# Shaping a nanobody against a DUF4412 protein

Our target is a DUF4412 domain-containing protein from Acidobacteriota.

Target sequence: MKILRSVQILLLFMLASTGVWATGAHNFHTSLTRIDFKKDDKVLEISTQLFKHDLLPLLEKKLGKRVELDQTPGIDAVIFEYLNANFVLTDKSGEVKKLVWVGMEADVESVRVFFKTDSANGPDGYSLRNTLFFESFPEQSNLVICHFNGKKADLAFKVGDKTKTITANKRESTK

Starting nanobody: QVQLQESGGGLVQPGGSLRLSCAASGTIEDSLMLGWYRQAPGKERELVASILRTLKTNYAESVEGRFTISRDNVKNTLYLQMNSLKPEDTAMYYCRDFYTNSWGQGTQVTVSS

Co-folded model of the target and the binder:
């Protein structure tokens, strides 16, 4: 009984690894976001790094075709539509902030998406929902660091998390 | 701008161990994701291990169980403990801060039989 179970487990792992583990070093599932408050401009500048091994399969499923980031017409609008659905920032008054596309950069492994939103006094007390790739990966981690008025806030979102409030880290107060 | 500097490489026999260090010129506490890459002669640079700010780790299959990544936010240092080294681990090893896209200059690891 145990020997047969062990052989089945080994065979399943070997079969799975021929397809999935060929990208084992590339199978981490994380998004990385930095939010910077630019007080003089009254704007939040936001950049989100998305890894191609997570993003390209999602885009290809949505569009029903192979995606080439530098050649597929309108791909930035598709990416931004996905971002708008899964990265939702709400101010203290309960108003959803309008995100404005700035641009994107791609390298071998990742895409950095740049966008912004107006903020008169900064993001302290805002609510954030970050559900990027939750529909794809149960182990997804979405990390955010926010800098404003000499303070920092960090947030981490895992599948099952909802909104979280942007509040300055208590570690910053140790002066 | 944060600068990264690796150390701890060297020549070691198969089965041996090395501990790589990556010292940052500033705080790494805000670094959301850090990692170690390696590049063997004639090969592309590959991710070996990564660690999130939450301390969640990920490893290349070829090193899992033998290598351990860790970070010390007090000393602003990233580590790679490499055990049971094989000739195939011979490479230049680089540390990276993924978000700032900052790289160290590398430290050579040579495993010769």
């Amino acid at each position: 009984m145990k020997i047969l179970r062990s052989v089945q487990i080994l065979l399943l792992f070997m079969l799975a690894s021929t397809g999935v583990w060929a990208t084992g070093a590339h199978n981490f599932h994380t998004s990385l976001t930095r939010i910077d408050f630019k007080k003089d401009d009254k704007v939040l500048e936001i950049s989100t790094q998305l890894f191609k091994h997570d993003l390209l399969p999602l885009l290809e499923k949505k569009l029903g075709k192979r995606v080439e980031l530098d050649q597929t017409p309108g791909i930035d609008a598709v990416i931004f539509e996905y971002l708008n659905a899964n990265f939702v920032l709400t101010d203290k008054s309960g108003e959803v902030k309008k995100l404005v596309w700035v641009g994107m950069e791609a390298d071998v492994e990742s895409v950095r998406v740049f966008f912004k939103t107006d903020s008169a006094n900064g993001p302290d007390g805002y609510s954030l929902r970050n559900t990027l790739f939750f529909e794809s990966f149960p182990e997804q981690s979405n990390l955010v660091i926010c800098h404003f008025n000499g303070k920092k806030a960090d947030l981490a979102f895992k599948v099952g998390d909802k909104t979280k409030t942007i509040t300055a880290n208590k570690r910053e107060s140790t002066k | 701008q944060v600068q990264l500097q690796e150390s701890g490489g060297g020549l070691v026999q198969p089965g041996g161990s090395l501990r790589l260090s990556c010292a940052a010129s500033g705080t790494i506490e805000d670094s959301l994701m850090l990692g170690w890459y390696r590049q063997a002669p004639g090969k592309e640079r590959e991710l070996v291990a990564s660690i999130l700010r939450t301390l969640k780790t990920n490893y290349a299959e070829s090193v899992e169980g033998r290598f351990t990544i860790s970070r010390d936010n007090v000393k602003n240092t990233l580590y790679l403990q490499m055990n049971s080294l094989k000739p195939e681990d011979t490479a230049m090893y680089y540390c990276r801060d993924f978000y700032t896209n900052s790289w160290g200059q590398g430290t050579q690891v040579t495993v010769s039989s």

Every verdict on binding here comes from evaluating the interface of a predicted structure, so structures and outcomes alike are computed, not measured.

## CDR2 and the neighbouring CDR1

We begin in CDR2 with T54→F, numbering residues sequentially along each chain. The modelled interface deteriorates sharply. The original threonine only grazes the target's L143 and A156, and with phenylalanine in its place the nanobody can no longer be positioned reliably. Perhaps there is no room for a ring here, but we have no trustworthy new contacts to check that against. The starting design remains our template, meaning the best design so far, on which each mutant is built and against which it is judged.

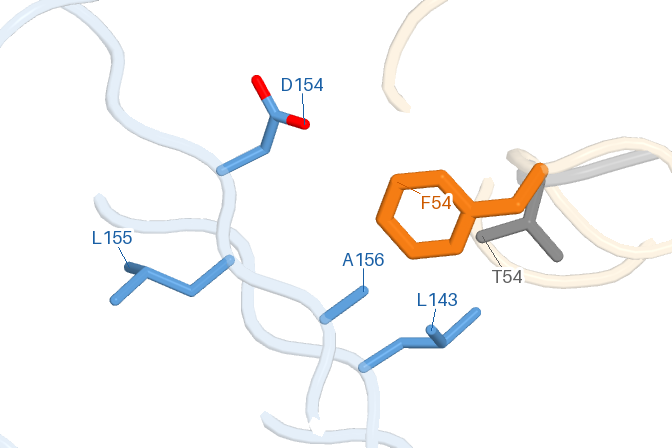
T54→F, laid onto the earlier design's pose, with the old side chain in gray, the new one in orange and target residues L143, D154, L155 and A156 in blue. Each close-up shows one of several predicted models, with close polar atoms joined by dashes; the text counts only contacts that most of the models share.

Two residues along, we try K56→Y, and the modelled interface improves. The lysine makes a hydrogen bond to the backbone of target E139, whereas the tyrosine finds no consistent partner in this mutant. A backbone hydrogen bond from binder F98 to target R112 disappears too, so the contacts do not explain the gain. This mutant becomes the template.

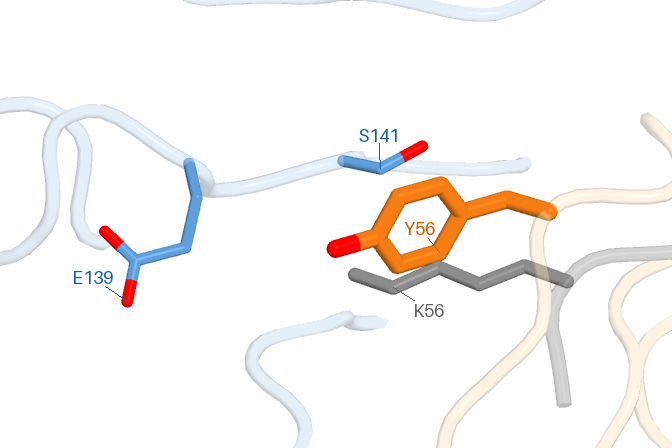
K56→Y beside target residues E139 and S141.

Over in CDR1, the binder's L32→F makes the modelled interface deteriorate badly. The leucine rests against the target's own L32 and its I145, both hydrophobic strand residues. Phenylalanine is hydrophobic too, yet it leaves us without a dependable pose. We can infer that shape matters here, and that a broad, rigid ring fits poorly. We keep the leucine.

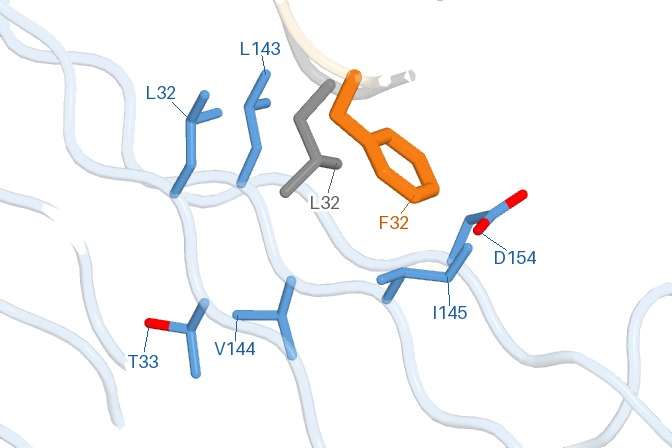
The binder's L32→F among target residues L32, T33, L143 and I145.

Back in CDR2, the next change is R53→H. Here the modelled interface deteriorates severely. Arginine lies against target D154 and forms a salt bridge with it, while the histidine mutant has no convincing placement. Histidine is shorter and mostly uncharged, so it plausibly gives up the salt bridge without offering anything useful in exchange. The template is unchanged.

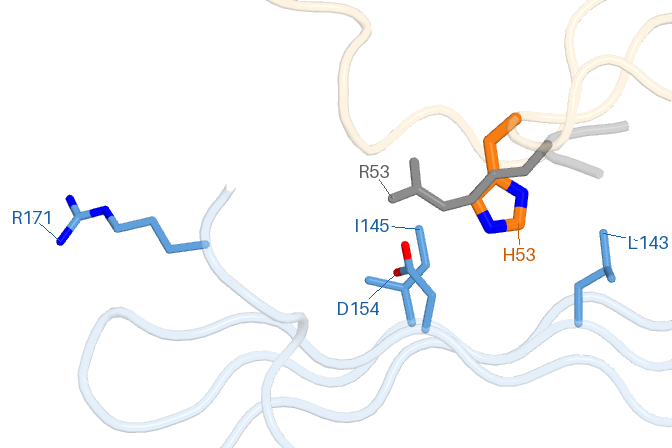
R53→H with target residues L143, I145, D154 and R171.

## CDR3 and CDR1 on the target's strands

Now consider F98→Q in CDR3, with which the modelled interface deteriorates. Both residues hydrogen-bond to target Q49 through their backbone, but only phenylalanine presses against target F51. Nearby, target F28 trades its contact with binder L47 for contacts with binder L52 and Y56. The likely cost is putting a polar amide where a nonpolar ring covers F51, and we retain F98.

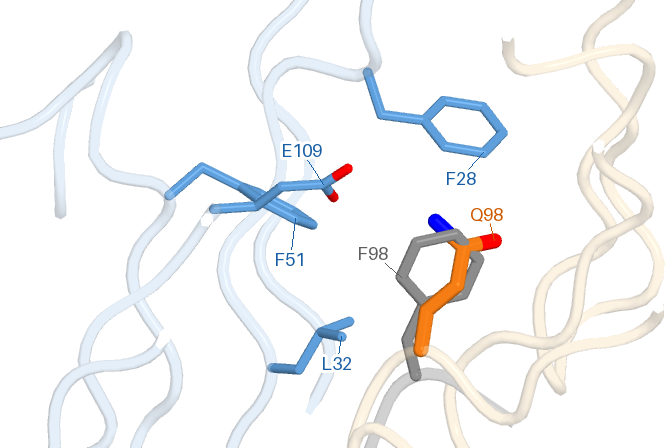
F98→Q near target residues F28, L32, F51 and E109.

The next mutant combines F98→L with Y99→H, and the modelled interface is essentially unchanged. Leucine keeps the backbone bond to target Q49 but loses touch with target F51. Histidine preserves the tyrosine's contact with target L32 and its backbone bond to target R112, gives up target R34, and hydrogen-bonds to target Q49 instead of S47. Losses and gains may cancel, though we cannot separate the two changes. Neither is carried forward.

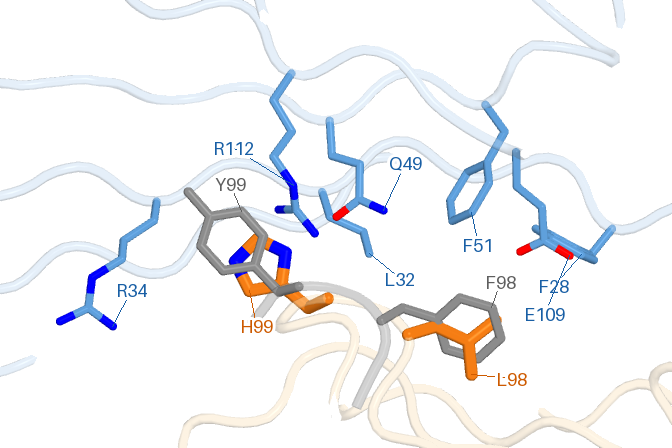
F98→L and Y99→H with target residues including L32, R34, Q49, F51 and R112.

With the binder's L32→M, in CDR1, the modelled interface improves. Methionine keeps the leucine's contacts with target L32 and I145 and also reaches target T33 and L143. Elsewhere, binder L52 meets target T30 and binder E61 meets target H26, although binder D30 loses its hydrogen bond to target H147. Compare this with phenylalanine at the same position: a slender, flexible chain can apparently follow a surface that a ring cannot. M32 joins the template.

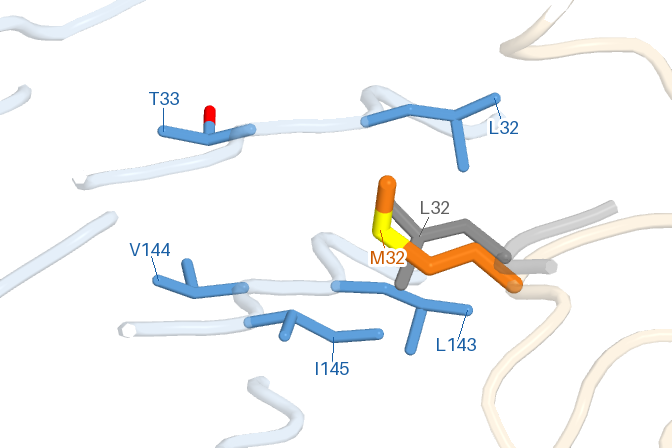
The binder's L32→M among target residues L32, T33, L143, V144 and I145.

What about Y99→Q, in CDR3? The modelled interface deteriorates steeply. In the template, the tyrosine lies against the target's L32, R34 and R112, with hydrogen bonds to S47 and R112. With glutamine, no reliable complex emerges. Since glutamine can also form hydrogen bonds, and histidine is tolerated in the earlier pair, the missing ingredient is probably a flat ring. We stay with tyrosine.

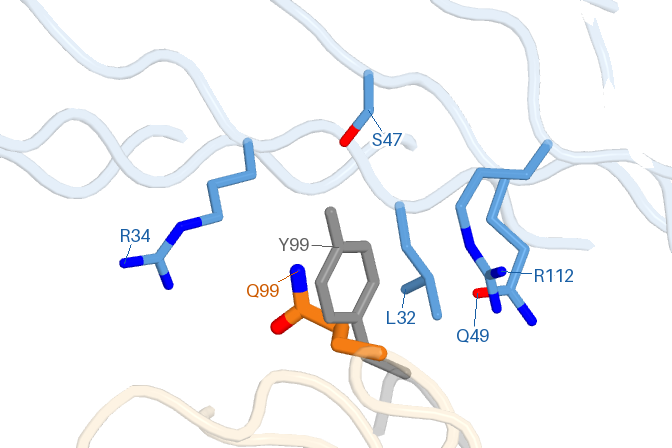
Y99→Q surrounded by target residues L32, R34, S47, Q49 and R112.

## CDR2, from target F28 to target K158

We turn to N58→L in CDR2 and see a large deterioration of the modelled interface. Leucine touches F28, in a target loop, just as asparagine does, but the nanobody shifts. Its framework residue Y37 loses a hydrogen bond to target E109, and the recently gained contacts with target T30 and H26 go too. Target K152 acquires a salt bridge to binder E29, but also ends up near the like charge of binder R53. The damage seems to come through the altered pose, and we discard the change.

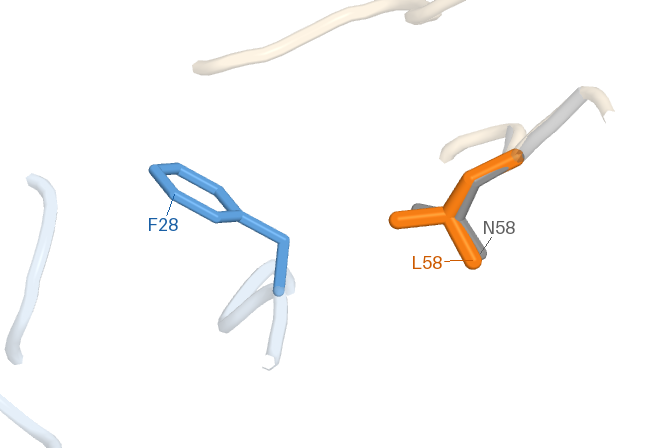
N58→L beside target F28, with the old binder laid onto the new pose.

Next comes R53→L, in the same loop, which improves the modelled interface. Arginine contacts target I145 and pairs with the charge of target D154. Leucine forgoes that salt bridge and settles against the target's L143 and D154. As the pose adjusts, binder D30 gains a salt bridge to target R34 and recovers its bond to target H147, and binder E29 makes a backbone hydrogen bond to target K152.

There are losses as well: binder D30 and M33 ease away from target K152 and L32 respectively, and binder Y37 lets go of target E109. Unlike histidine, leucine offers a wholly nonpolar side chain to this largely hydrophobic patch, which may let CDR1 sit better. We adopt L53.

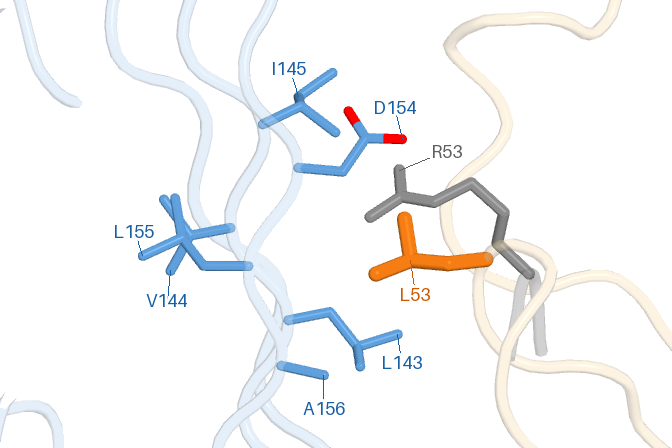
R53→L with target residues including L143, I145, D154 and A156.

On that template we make Y56→Q, and the modelled interface improves. By now the tyrosine leans on the target's A156 and K158. Glutamine instead hydrogen-bonds to the target's S141 and K158. The pose moves again: binder M33 regains target L32, binder Y99 meets target Q49, and binder L53 slides from the target's L143 and D154 to I145. A neutral hydrogen-bonding group seems to suit this polar spot, and the positive charge of target K158 might be why lysine fares least well here. Q56 is carried forward.

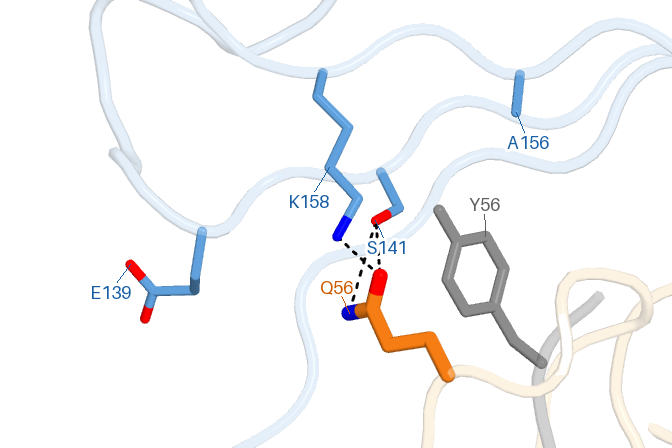
Y56→Q with target residues E139, S141, A156 and K158.

## Around the target's charged residues

In CDR1, D30→E leaves the modelled interface about where it is. Aspartate forms salt bridges with the target's R34 and K152, hydrogen-bonds to its H147 and touches its I145. The longer glutamate keeps the links to R34 and H147, but merely rests against K152, and both it and binder L53 lose contact with I145. Either acid appears adequate, and the template keeps aspartate.

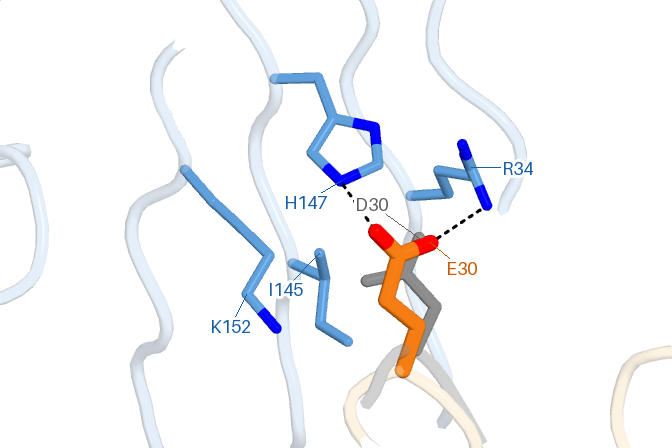
D30→E with target residues R34, I145, H147 and K152.

The modelled interface also holds steady with T100→S, in CDR3. Neither side chain has a lasting contact with the target, so removing a methyl group presumably matters little. The hydrogen bond from binder Y37 to target E109 returns without any evident benefit. We leave threonine in place.

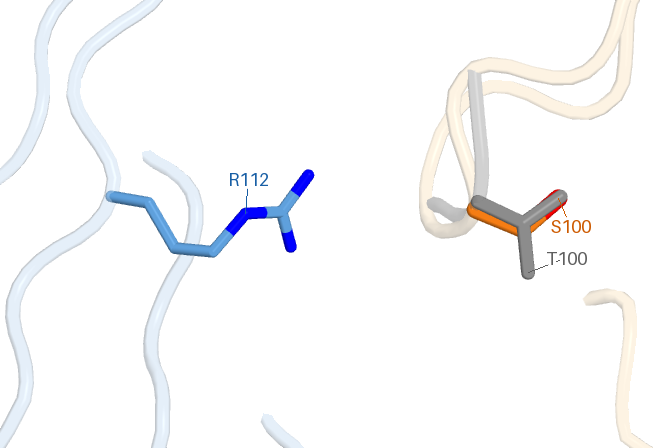
T100→S near target R112.

Now we take L53→R, restoring the starting residue in CDR2. The modelled interface deteriorates markedly. Arginine gives up the leucine's contact with target I145 and rebuilds the salt bridge to target D154, and binder M33 picks up target F51. But binder E29 loses its backbone bond to target K152, and binder D30 loses its salt bridge to target R34. Those same links appear when leucine is introduced, which suggests that an attractive charge pair at position 53 comes at the expense of CDR1. Leucine stays.

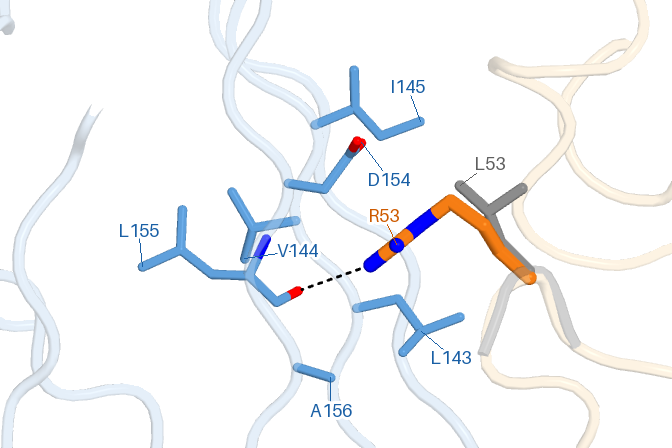
L53→R with target residues including L143, I145, D154 and A156.

## The hydrophobic surface at target F28, L32 and L143

Our next mutant pairs N58→H in CDR2 with Y99→F in CDR3, and together they improve the modelled interface. Histidine touches the target's N27 and F28, as asparagine does. Phenylalanine lacks the hydroxyl that bonds to target S47, but still sits against that residue and the target's L32, R34 and Q49, and keeps the backbone bond to target R112. Binder M33 gains target F51, and binder Y37 bonds to target E109 again. We cannot credit either change alone, although the hydroxyl is evidently dispensable in this setting. Both enter the template.

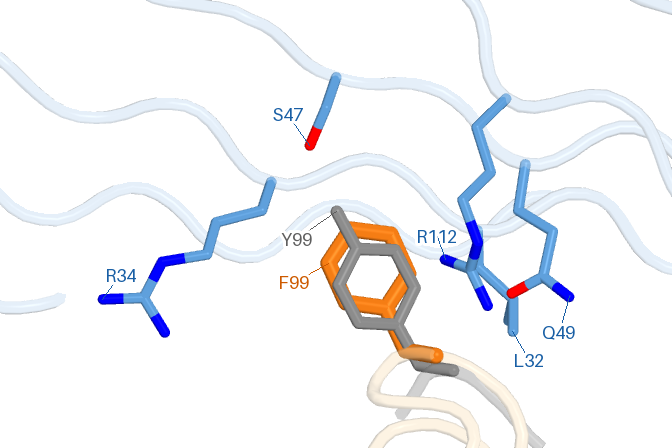
Y99→F among target residues L32, R34, S47, Q49 and R112.

Then we combine M33→V in CDR1 with F98→W in CDR3. The modelled interface deteriorates heavily. Methionine spans the target's F28, T30, L32 and F51, of which valine reaches only L32. Tryptophan maintains the contact with target F51 and the backbone bond to target Q49, but not the one to target R112. Binder L52 replaces L47 against target F28, and binder F99 leaves target S47. Lost packing at position 33 is a reasonable suspect, but this pair cannot settle the matter. We take neither change.

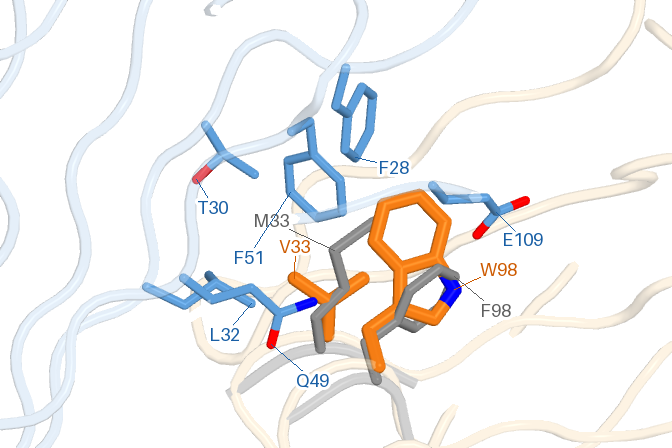
M33→V and F98→W with target residues including F28, T30, L32, Q49 and F51.

With T54→V, in CDR2, the modelled interface deteriorates. Threonine only brushes the target's L143 and A156, and valine makes no persistent contact, yet the pose moves. Binder M33 loses target F51, binder Y37 loses target E109, binder L53 swaps target I145 for L143, and binder F98 picks up target F28. Valine is about the size of threonine, so bulk alone cannot explain both this result and the one with phenylalanine. Both remove a hydroxyl, which may help hold the loop's shape or face water. T54 remains.

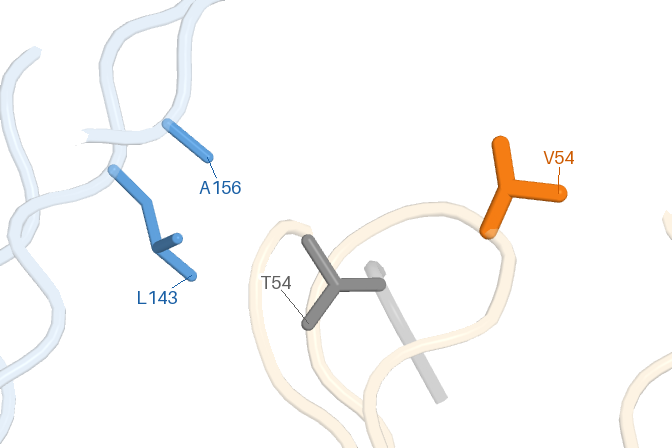
T54→V beside target residues L143 and A156.

Here is M33→V on its own, and the modelled interface deteriorates sharply. Valine touches the target's F28 and L32 but falls short of T30 and F51. In the shifted pose, binder S50 and F98 meet target F28, and binder F99 moves from target S47 toward R112. Binder H58 loses target N27, and binder Y37 loses its bond to target E109. So valine is enough to cause a large setback without tryptophan, probably because it lacks methionine's reach. We keep M33.

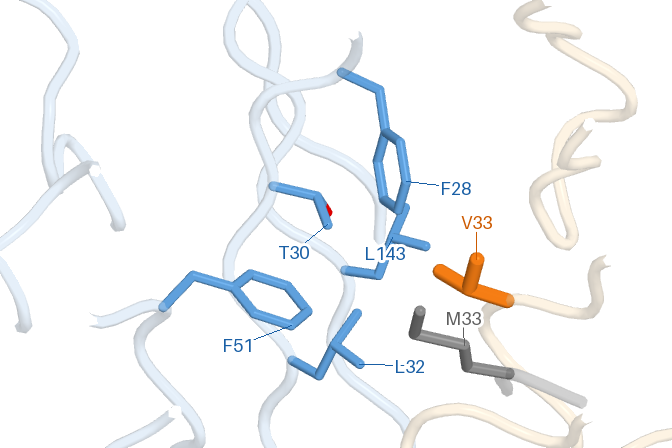
M33→V with target residues F28, T30, L32, F51 and L143.

## The interface as a whole

The best design carries L32→M, R53→L, K56→Q, N58→H and Y99→F. Its modelled interface is greatly improved over the starting one and is predicted with confidence.

Final nanobody: QVQLQESGGGLVQPGGSLRLSCAASGTIEDSMMLGWYRQAPGKERELVASILLTLQTHYAESVEGRFTISRDNVKNTLYLQMNSLKPEDTAMYYCRDFFTNSWGQGTQVTVSS

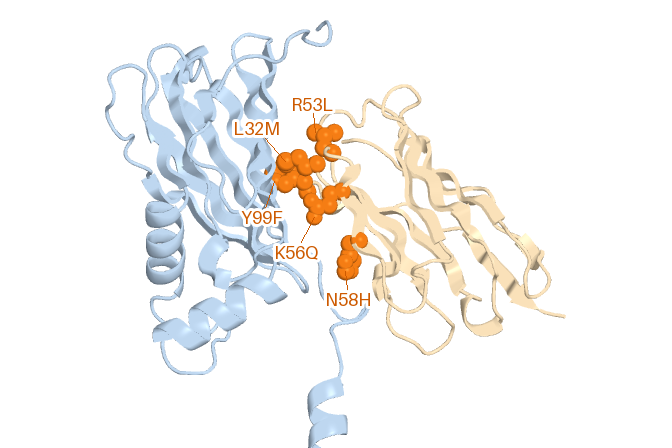
The final complex, with the target in pale blue, the binder in pale orange and the side chains that differ from the start as orange spheres.

So what does this target want? At the centre, the predictions favor long, flexible hydrophobic side chains at binder positions 32 and 33, where methionines cover the target's F28, L32, F51, L143 and I145. They favor a ring at 99, against target L32 and R34, and a nonpolar side chain at 98, where phenylalanine reaches target F51. Backbone hydrogen bonds tie both of these CDR3 positions to the target.

Around that centre, they favor an acid at binder position 30, facing target R34 and K152, leucine at 53 and threonine at 54. Position 56 does best with glutamine, which bonds to target S141 and K158, and 58 with a polar residue such as histidine or asparagine. Binder Y37 and R96 engage target E109, and binder L47 meets target F28, though no mutant tests these positions.

The predictions argue against phenylalanine at 32, valine at 33, either of those at 54, leucine at 58, glutamine at 98 or 99, and histidine or arginine at 53. That arginine offers the broadest lesson: even a salt bridge has to be judged by what happens to the rest of the modelled interface.